# Fitting a helical minibinder to a DUF3224 protein

The surface this binder covers is a stretch of beta strands and their adjoining loops, where aromatic and other hydrophobic side chains mingle with small polar ones. It belongs to a DUF3224 domain-containing protein from a Chloroflexota bacterium.

Target sequence: MTTRATGSFEIDTWDPETIIEADGWQLGRVRLTKRFQGDLEASGVVEMLSAVIDGTPTAYVAIERIEGRLAGKEGALLVQHAAPSGNVPIRLSIVAGSGRRAWAGISGEFSIDVAPDGSHSYTIDYTLADSNIGEA

Starting binder: SKKEKIRRMLDNLYEMIEDEREESEAAEKAADYFEELIDEIEERFEDAGDDDELLDAVIESLETAAKFLKHFMESMMGPKKR

Structure prediction before any mutation:
Amino acid sequence: MTTRATGSFEIDTWDPETIIEADGWQLGRVRLTKRFQGDLEASGVVEMLSAVIDGTPTAYVAIERIEGRLAGKEGALLVQHAAPSGNVPIRLSIVAGSGRRAWAGISGEFSIDVAPDGSHSYTIDYTLADSNIGEA
Amino acid sequence: SKKEKIRRMLDNLYEMIEDEREESEAAEKAADYFEELIDEIEERFEDAGDDDELLDAVIESLETAAKFLKHFMESMMGPKKR
């Protein structure tokens, strides 16, 4: 049932912006883009919001839009990046219902790592409903 | 001492940031972004002198910043194994 996809990615752009500075808070946004290779051949656009509290970087969240090919099938989806408080590891979850085209009905989780050669790698553990693509 | 602990915490954070500084322009910009955030905490450390309460606050800020950077790495780049 669960399928695993793996590969590498690069971060292409990093575009930060300060939204608000008030009350000792610095609320920022970073838009960054990625390019995925391997089982996922796609581009990603991440919209990250961050909070710096009294000069201390403290929290962030993000939504990432990914579009391209996964195991040869074309589609799009959204990933939620949730950075919980404390020491709980972050989760990179496919947003429920966000799969499009061949990825309609997809659910799953991403994880990312740094390979021994220094490259960024990803693993997607996903399930995909029977084909929703018409024969056309 | 607290100052030695703070120095080690700062060095560890800067090293984590440098480990992500790759040959791409985007990675360098990201590293510069995080360095600027940590530099502000380092200034508070330098301004604290021997004030024990200020040094405790710097430690707390560095612990919070470390969690932030760790989550970002887990989310965007990948954590390094220790």

The 82-residue binder meets the target mainly through its second and third helices. Each trial makes one or more swaps in the best design so far, called the parent sequence, and is compared with it. All structures and outcomes here are computed predictions about the interface, and none is a measurement.

## The edges of the interface and the N-terminus

Q: Binder His71, in helix 3, hydrogen bonds through its backbone to target Tyr60 and also bonds to the backbone of target Val88. What does His71→Leu do?

A: Predicted binding is reduced, and the swap is dropped. Leucine rests against target Ile90, but both hydrogen bonds disappear. The added hydrophobic contact probably does not make up for the lost polar ones.

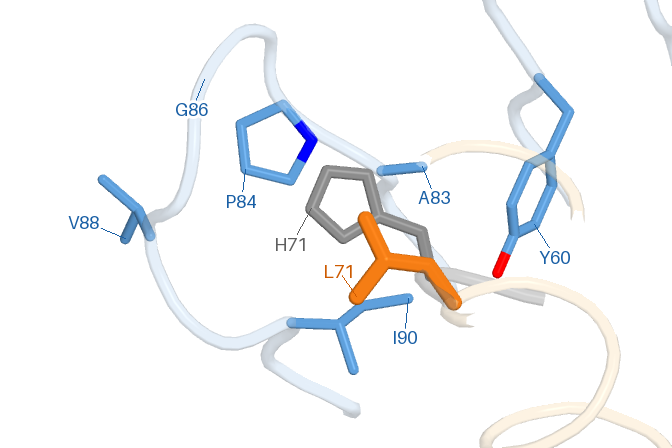
His71→Leu near target Tyr60, Val88 and Ile90, with the old side chain gray, the new one orange and target residues blue. Each close-up shows one of several predicted models, with close polar atoms joined by dashes; the text follows the consensus of the predictions, so the two can differ.

Q: Binder Ile41, in helix 2, only grazes target Gly55 and Pro57. How does Ile41→Gln fare?

A: Predicted binding is essentially unchanged, so the parent sequence stays. Glutamine hydrogen bonds to target Thr56 and the backbone of Asp54 and Gly55, while binder Arg44 loses its bonds to the same segment. One polar partner seems simply to replace another.

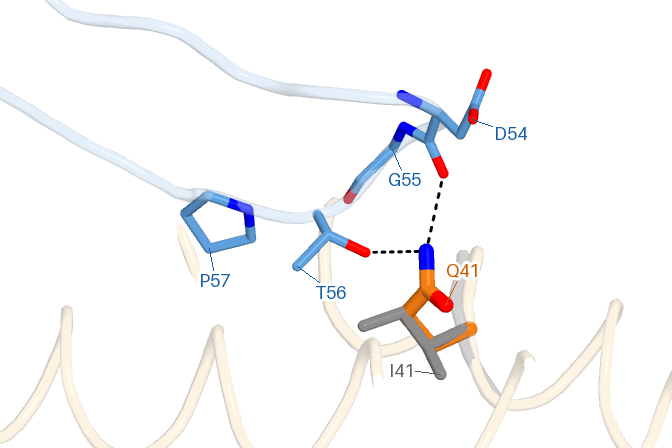
Ile41→Gln beside target Asp54, Gly55, Thr56 and Pro57.

Q: Binder Ser1, at the start of the chain, has no lasting contact with the target. What comes of Ser1→Gly?

A: The variant ranks about the same and is not kept. Glycine makes no steady contact either, as expected so far from the interface.

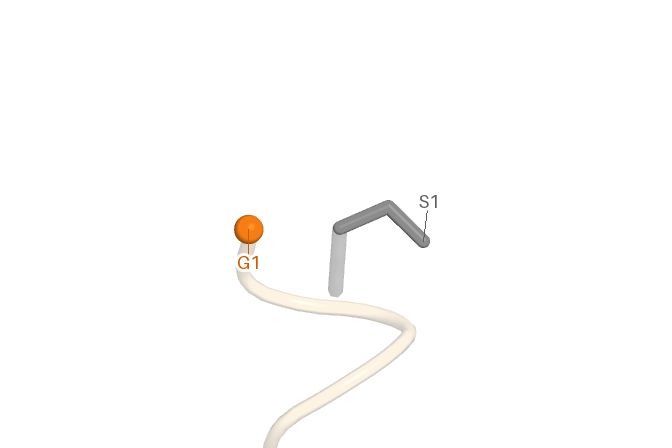
Ser1→Gly, with no target residue close enough to draw.

## Around target Pro57 and Trp14

Q: Binder Glu20, in helix 1, brushes target His120, and binder Ala65, in helix 3, sits against target Pro57. What follows from Glu20→Asp + Ala65→Gly?

A: The pair ranks worse and is discarded. The model cannot place this variant reliably, so its contacts are unknown. Glycine removes a methyl group and tends to loosen helices, but either swap could be responsible.

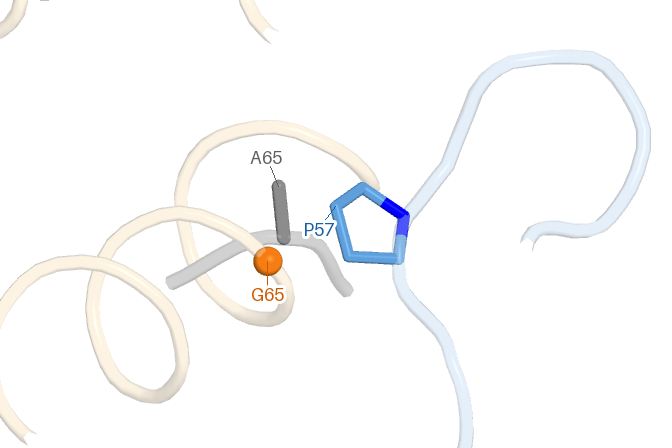
Ala65→Gly next to target Pro57.

Q: Binder Phe34, in helix 2, leans on target Trp14. How does Phe34→Tyr + Ala65→Gln, which also replaces the alanine against target Pro57, compare?

A: It is a far poorer predicted binder and is set aside. Its placement is uncertain. Glutamine may crowd the proline, or tyrosine's hydroxyl may be unwelcome among nonpolar neighbors.

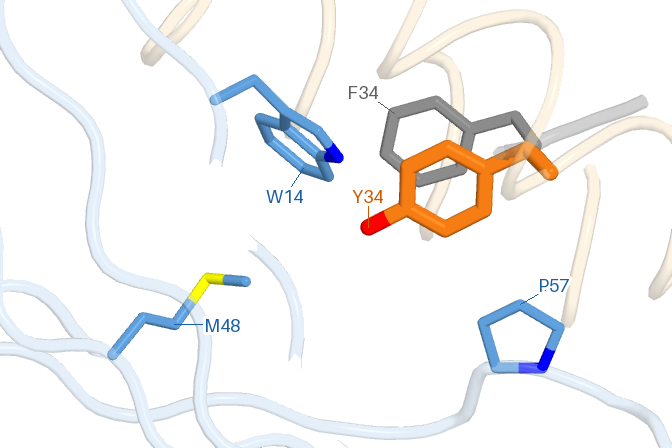
Phe34→Tyr near target Trp14, Met48 and Pro57.

Q: Binder Phe68, in helix 3, lies across target Ser50, Pro57, Thr58, Ala59 and Tyr60, while binder Ile41 skims target Gly55 and Pro57. What about Ile41→Val + Phe68→Asp?

A: Predicted binding is greatly reduced, and neither swap is kept. No trustworthy arrangement emerges. Trading a broadly packed ring for a short, charged side chain is the likelier cause, though it is not tested alone.

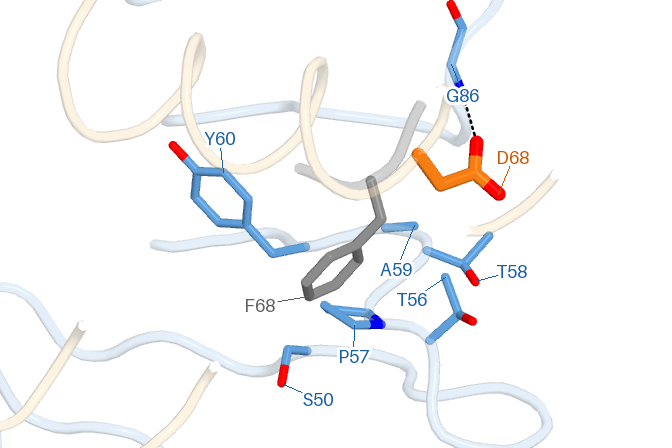
Phe68→Asp among target Ser50, Pro57, Thr58, Ala59 and Tyr60.

Q: Binder Ala26, in helix 2, touches target Ile11, Asp12 and Thr13. Binder Ala65 meets target Pro57, and binder Phe72, in helix 3, meets target Trp14, Met48 and Tyr60. Where does Ala26→Ser + Ala65→Arg + Phe72→Tyr land?

A: It ranks far worse and is dropped, with no dependable picture of its contacts. Every swap adds polarity at a packed site. The variants altering Ala65 all lose ground, hinting at a snug fit for alanine, but each carries other swaps.

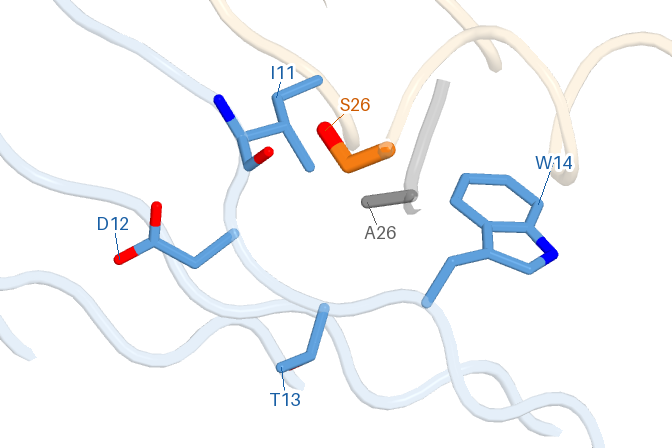
Ala26→Ser near target Ile11, Asp12, Thr13 and Trp14, with the variant laid onto the earlier design's pose.

## The flank of helix 1

Q: Binder Glu22 has no steady partner on the target. Does Glu22→Asp matter?

A: Predicted binding is effectively unchanged, and the parent sequence stands. Aspartate keeps the charge and likewise makes no lasting contact.

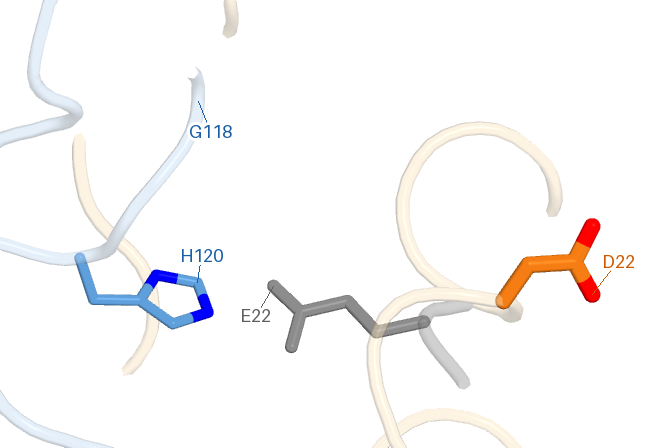
Glu22→Asp, with target Gly118 and His120 nearby.

Q: At the same unengaged position, does Glu22→Trp matter?

A: This variant is expected to be a weaker binder, so glutamate stays. Tryptophan finds no steady partner, and binder Tyr33 loses its hydrogen bond to target Ser50. The local contacts do not explain the decline.

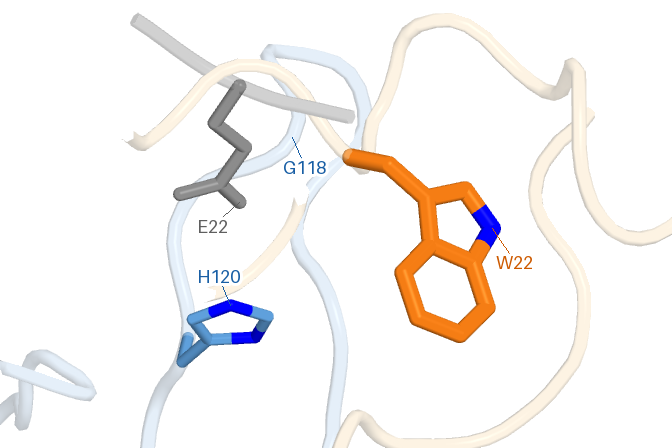
Glu22→Trp, with target Gly118 and His120 nearby.

## Around target Tyr60

Q: Binder His71 bonds to target Tyr60 and Val88. A helical turn away, binder Ser75 hydrogen bonds to target Tyr60 and His81 and touches Ile90. What does His71→Asn + Ser75→Asp do?

A: Predicted binding is improved, and this becomes the parent sequence. Asn71 keeps the backbone bond to target Tyr60, gives up Val88 and contacts Ile90. Asp75 retains serine's bonds and now also packs against target Tyr60 and His81. A carboxylate plausibly suits these hydrogen bond donors, although the swaps share the credit.

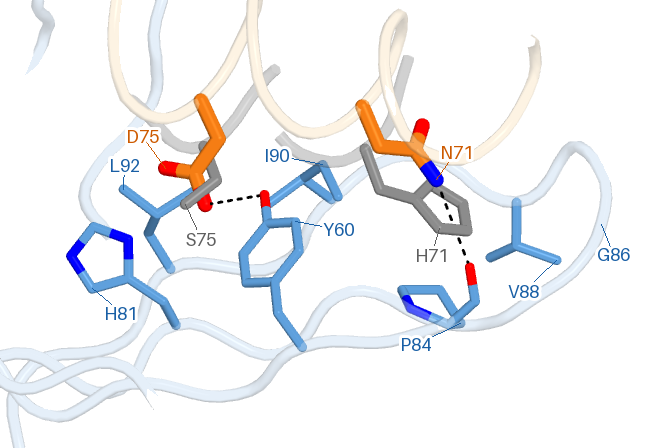
His71→Asn + Ser75→Asp near target Tyr60, His81, Val88 and Ile90.

Q: Binder Phe72 now contacts target Trp14, Leu32, Met48 and Tyr60. How does Phe72→Ile fare?

A: It is a better predicted binder and is carried forward. Isoleucine keeps those partners except Leu32, while binder Tyr33 reaches target Val30 and regains its bond to Ser50. A smaller hydrophobic side chain may let its neighbors settle more closely.

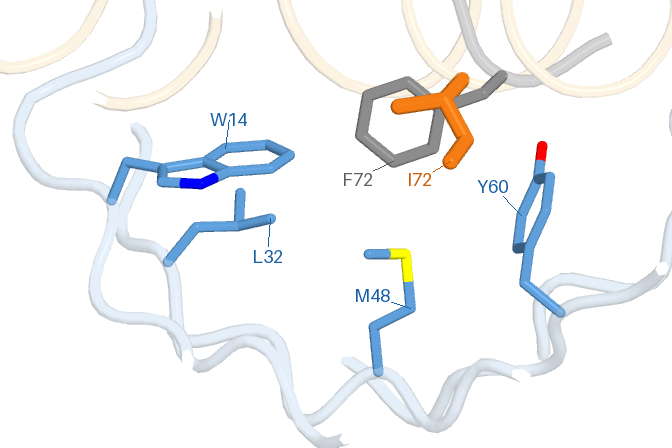
Phe72→Ile among target Trp14, Leu32, Met48 and Tyr60.

Q: Binder Asn71 has its backbone bond to target Tyr60 and rests on Tyr60 and Ile90. Binder Pro79, in the tail, touches target Ser119. What comes of Asn71→Leu + Pro79→Phe?

A: The pair ranks worse and is not kept. Phe79 meets target His120 and Leu71 preserves the packing, but binder positions 71 and 75 both lose their bonds to target Tyr60. This echoes the earlier leucine trial, suggesting that leucine disturbs the local geometry, though Phe79 may contribute.

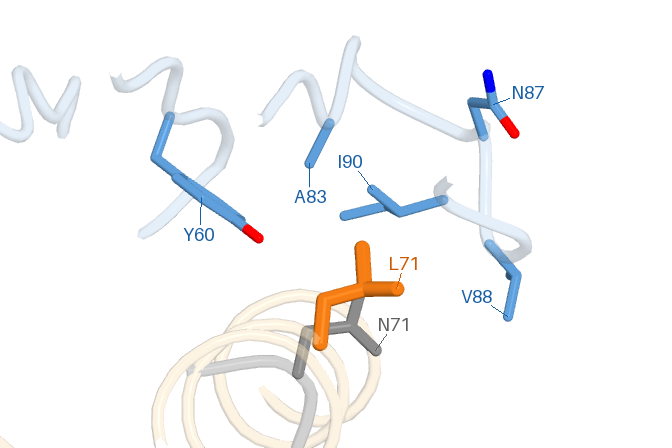
Asn71→Leu near target Tyr60, Val88 and Ile90.

Q: With binder Asn71 still against target Tyr60 and Ile90, what does Asn71→Tyr do?

A: Predicted binding holds about level, so asparagine stays. Tyrosine keeps the backbone bond to target Tyr60 and exchanges Ile90 for Pro89. Size appears to matter little here as long as that bond survives.

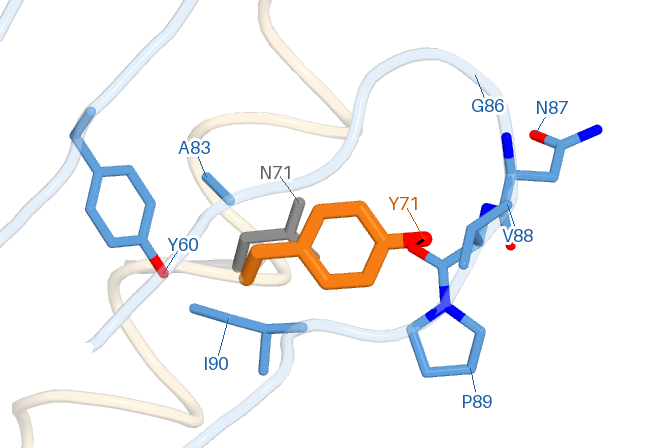
Asn71→Tyr near target Tyr60, Pro89 and Ile90.

Q: Binder Lys29, in helix 2, lies on target Trp14. Binder Ile72 meets target Trp14, Met48 and Tyr60, and binder Pro79 touches target Ser119. How does Lys29→Val + Ile72→Phe + Pro79→Ser compare?

A: It is expected to be a much weaker binder and is discarded. Val29 and Phe72 keep the same partners, and Ser79 bonds to the backbone of target Phe9 and His120. However, binder Tyr33 loses target Val30 and Ser50. Restoring phenylalanine probably undoes the earlier gain, but the other swaps may deepen the fall.

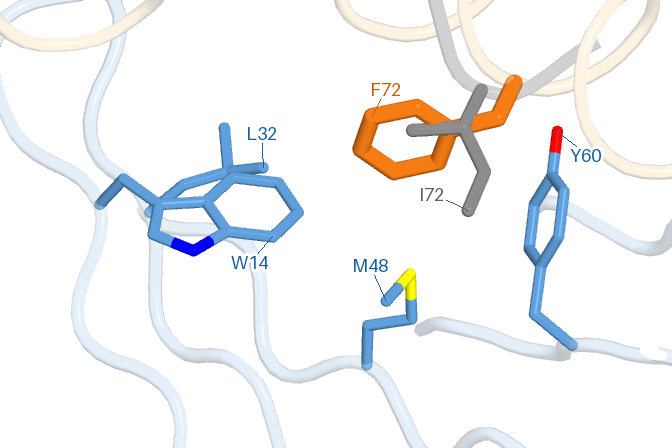
Ile72→Phe among target Trp14, Leu32, Met48 and Tyr60.

Q: Binder Asn71 and Ile72 both contact target Tyr60, with the former also on Ile90 and the latter on Trp14 and Met48. What about Asn71→Gln + Ile72→Met?

A: The variant ranks about equally, and the parent sequence remains. Glutamine preserves the backbone bond to target Tyr60, and methionine covers the same patch as isoleucine. Both look like workable substitutes, at least together.

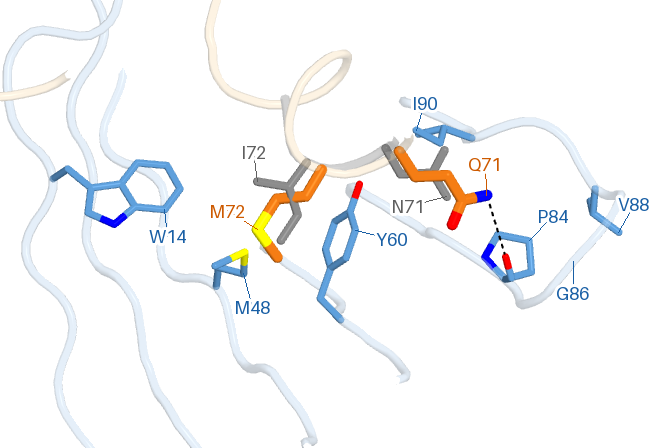
Asn71→Gln + Ile72→Met near target Trp14, Met48, Tyr60 and Ile90.

## Helix 2 and its surroundings

Q: Binder Tyr33 lies on target Trp14, Pro16 and Val30 and hydrogen bonds to Ser50. What does Tyr33→Trp do?

A: Predicted binding is improved, making this the parent sequence. Tryptophan keeps the packing and rests against target Ser50 instead of bonding to it. Broader coverage of this largely nonpolar patch seems worth more than the hydrogen bond.

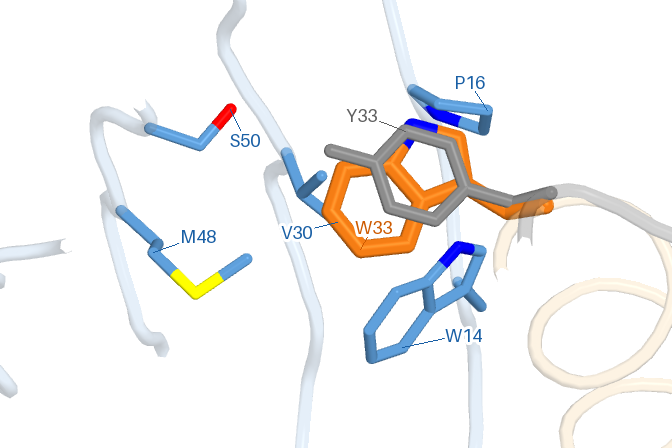
Tyr33→Trp among target Trp14, Pro16, Val30 and Ser50.

Q: Binder Phe34 touches target Trp14, binder Glu36 has no steady contact, and binder Glu74, in helix 3, rests on target Val114. What follows from Phe34→Leu + Glu36→Pro + Glu74→Ala?

A: The result is expected to be a stronger binder, and all three swaps are kept. Leu34 and Pro36 make no lasting contact, while Ala74 only skims target Phe9, Ile112, Val114 and His120. Binder Lys67 trades its bond to target Asn87 for bonds to the backbone of Pro84 and Ser85. That shift, or removing a charge beside nonpolar residues, may help. No swap can be singled out, and proline usually strains a helix.

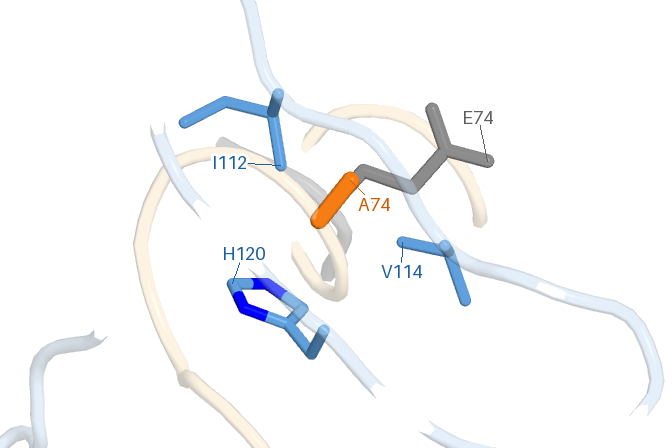
Glu74→Ala near target Ile112, Val114 and His120.

Q: Binder Leu37 sits against target Pro57. How does Leu37→Phe fare?

A: Predicted binding is about unchanged, and leucine stays. The ring also reaches target Val52, but this site seems adequately filled by either side chain.

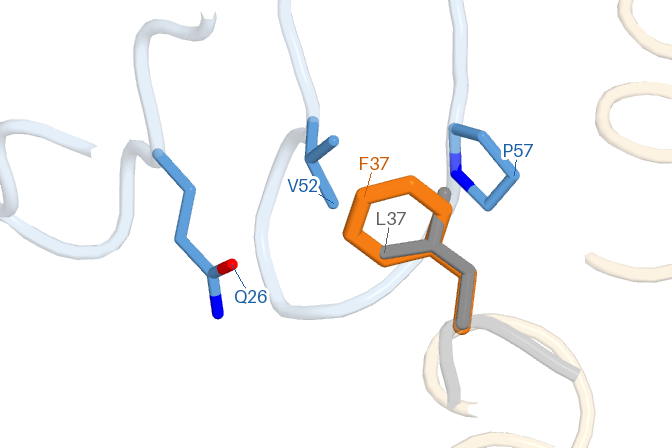
Leu37→Phe near target Gln26, Val52 and Pro57.

## What this target wants

The best design carries Tyr33→Trp + Phe34→Leu + Glu36→Pro + His71→Asn + Phe72→Ile + Glu74→Ala + Ser75→Asp. It ranks far better than the start, and its interface is predicted with confidence.

Final binder: SKKEKIRRMLDNLYEMIEDEREESEAAEKAADWLEPLIDEIEERFEDAGDDDELLDAVIESLETAAKFLKNIMADMMGPKKR

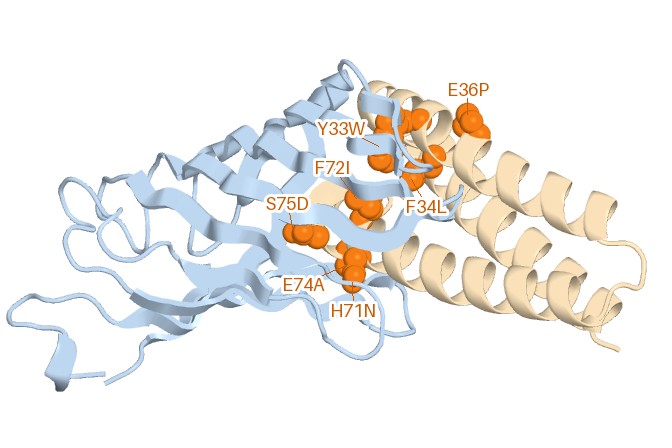
The final complex, with the target pale blue, the binder pale orange and side chains that differ from the start as orange spheres.

The predictions favor hydrophobic cover around target Trp14. That means a broad tryptophan at binder position 33 and isoleucine, or perhaps methionine, in preference to phenylalanine at 72. Around target Pro57, they favor keeping the binder's aromatic Phe68 and small Ala65, though that evidence comes from combined swaps. Binder position 37 accepts leucine or phenylalanine.

Near target Tyr60, the favored chemistry is more polar. Asparagine, glutamine and tyrosine at binder position 71 all preserve the backbone bond to it. In the final model, binder Asp75 bonds to target Tyr60 and His81 and forms a salt bridge with Lys34. At the edges, binder Lys67 holds the backbone of the target's Pro84 to Val88 loop, and binder Arg44 bonds to target Thr56.

The predictions argue against leucine at binder position 71, tryptophan at 22 and, less certainly, a charge at 68 or any replacement of Ala65. They also give little reward for a new hydrogen bond that merely displaces an existing one.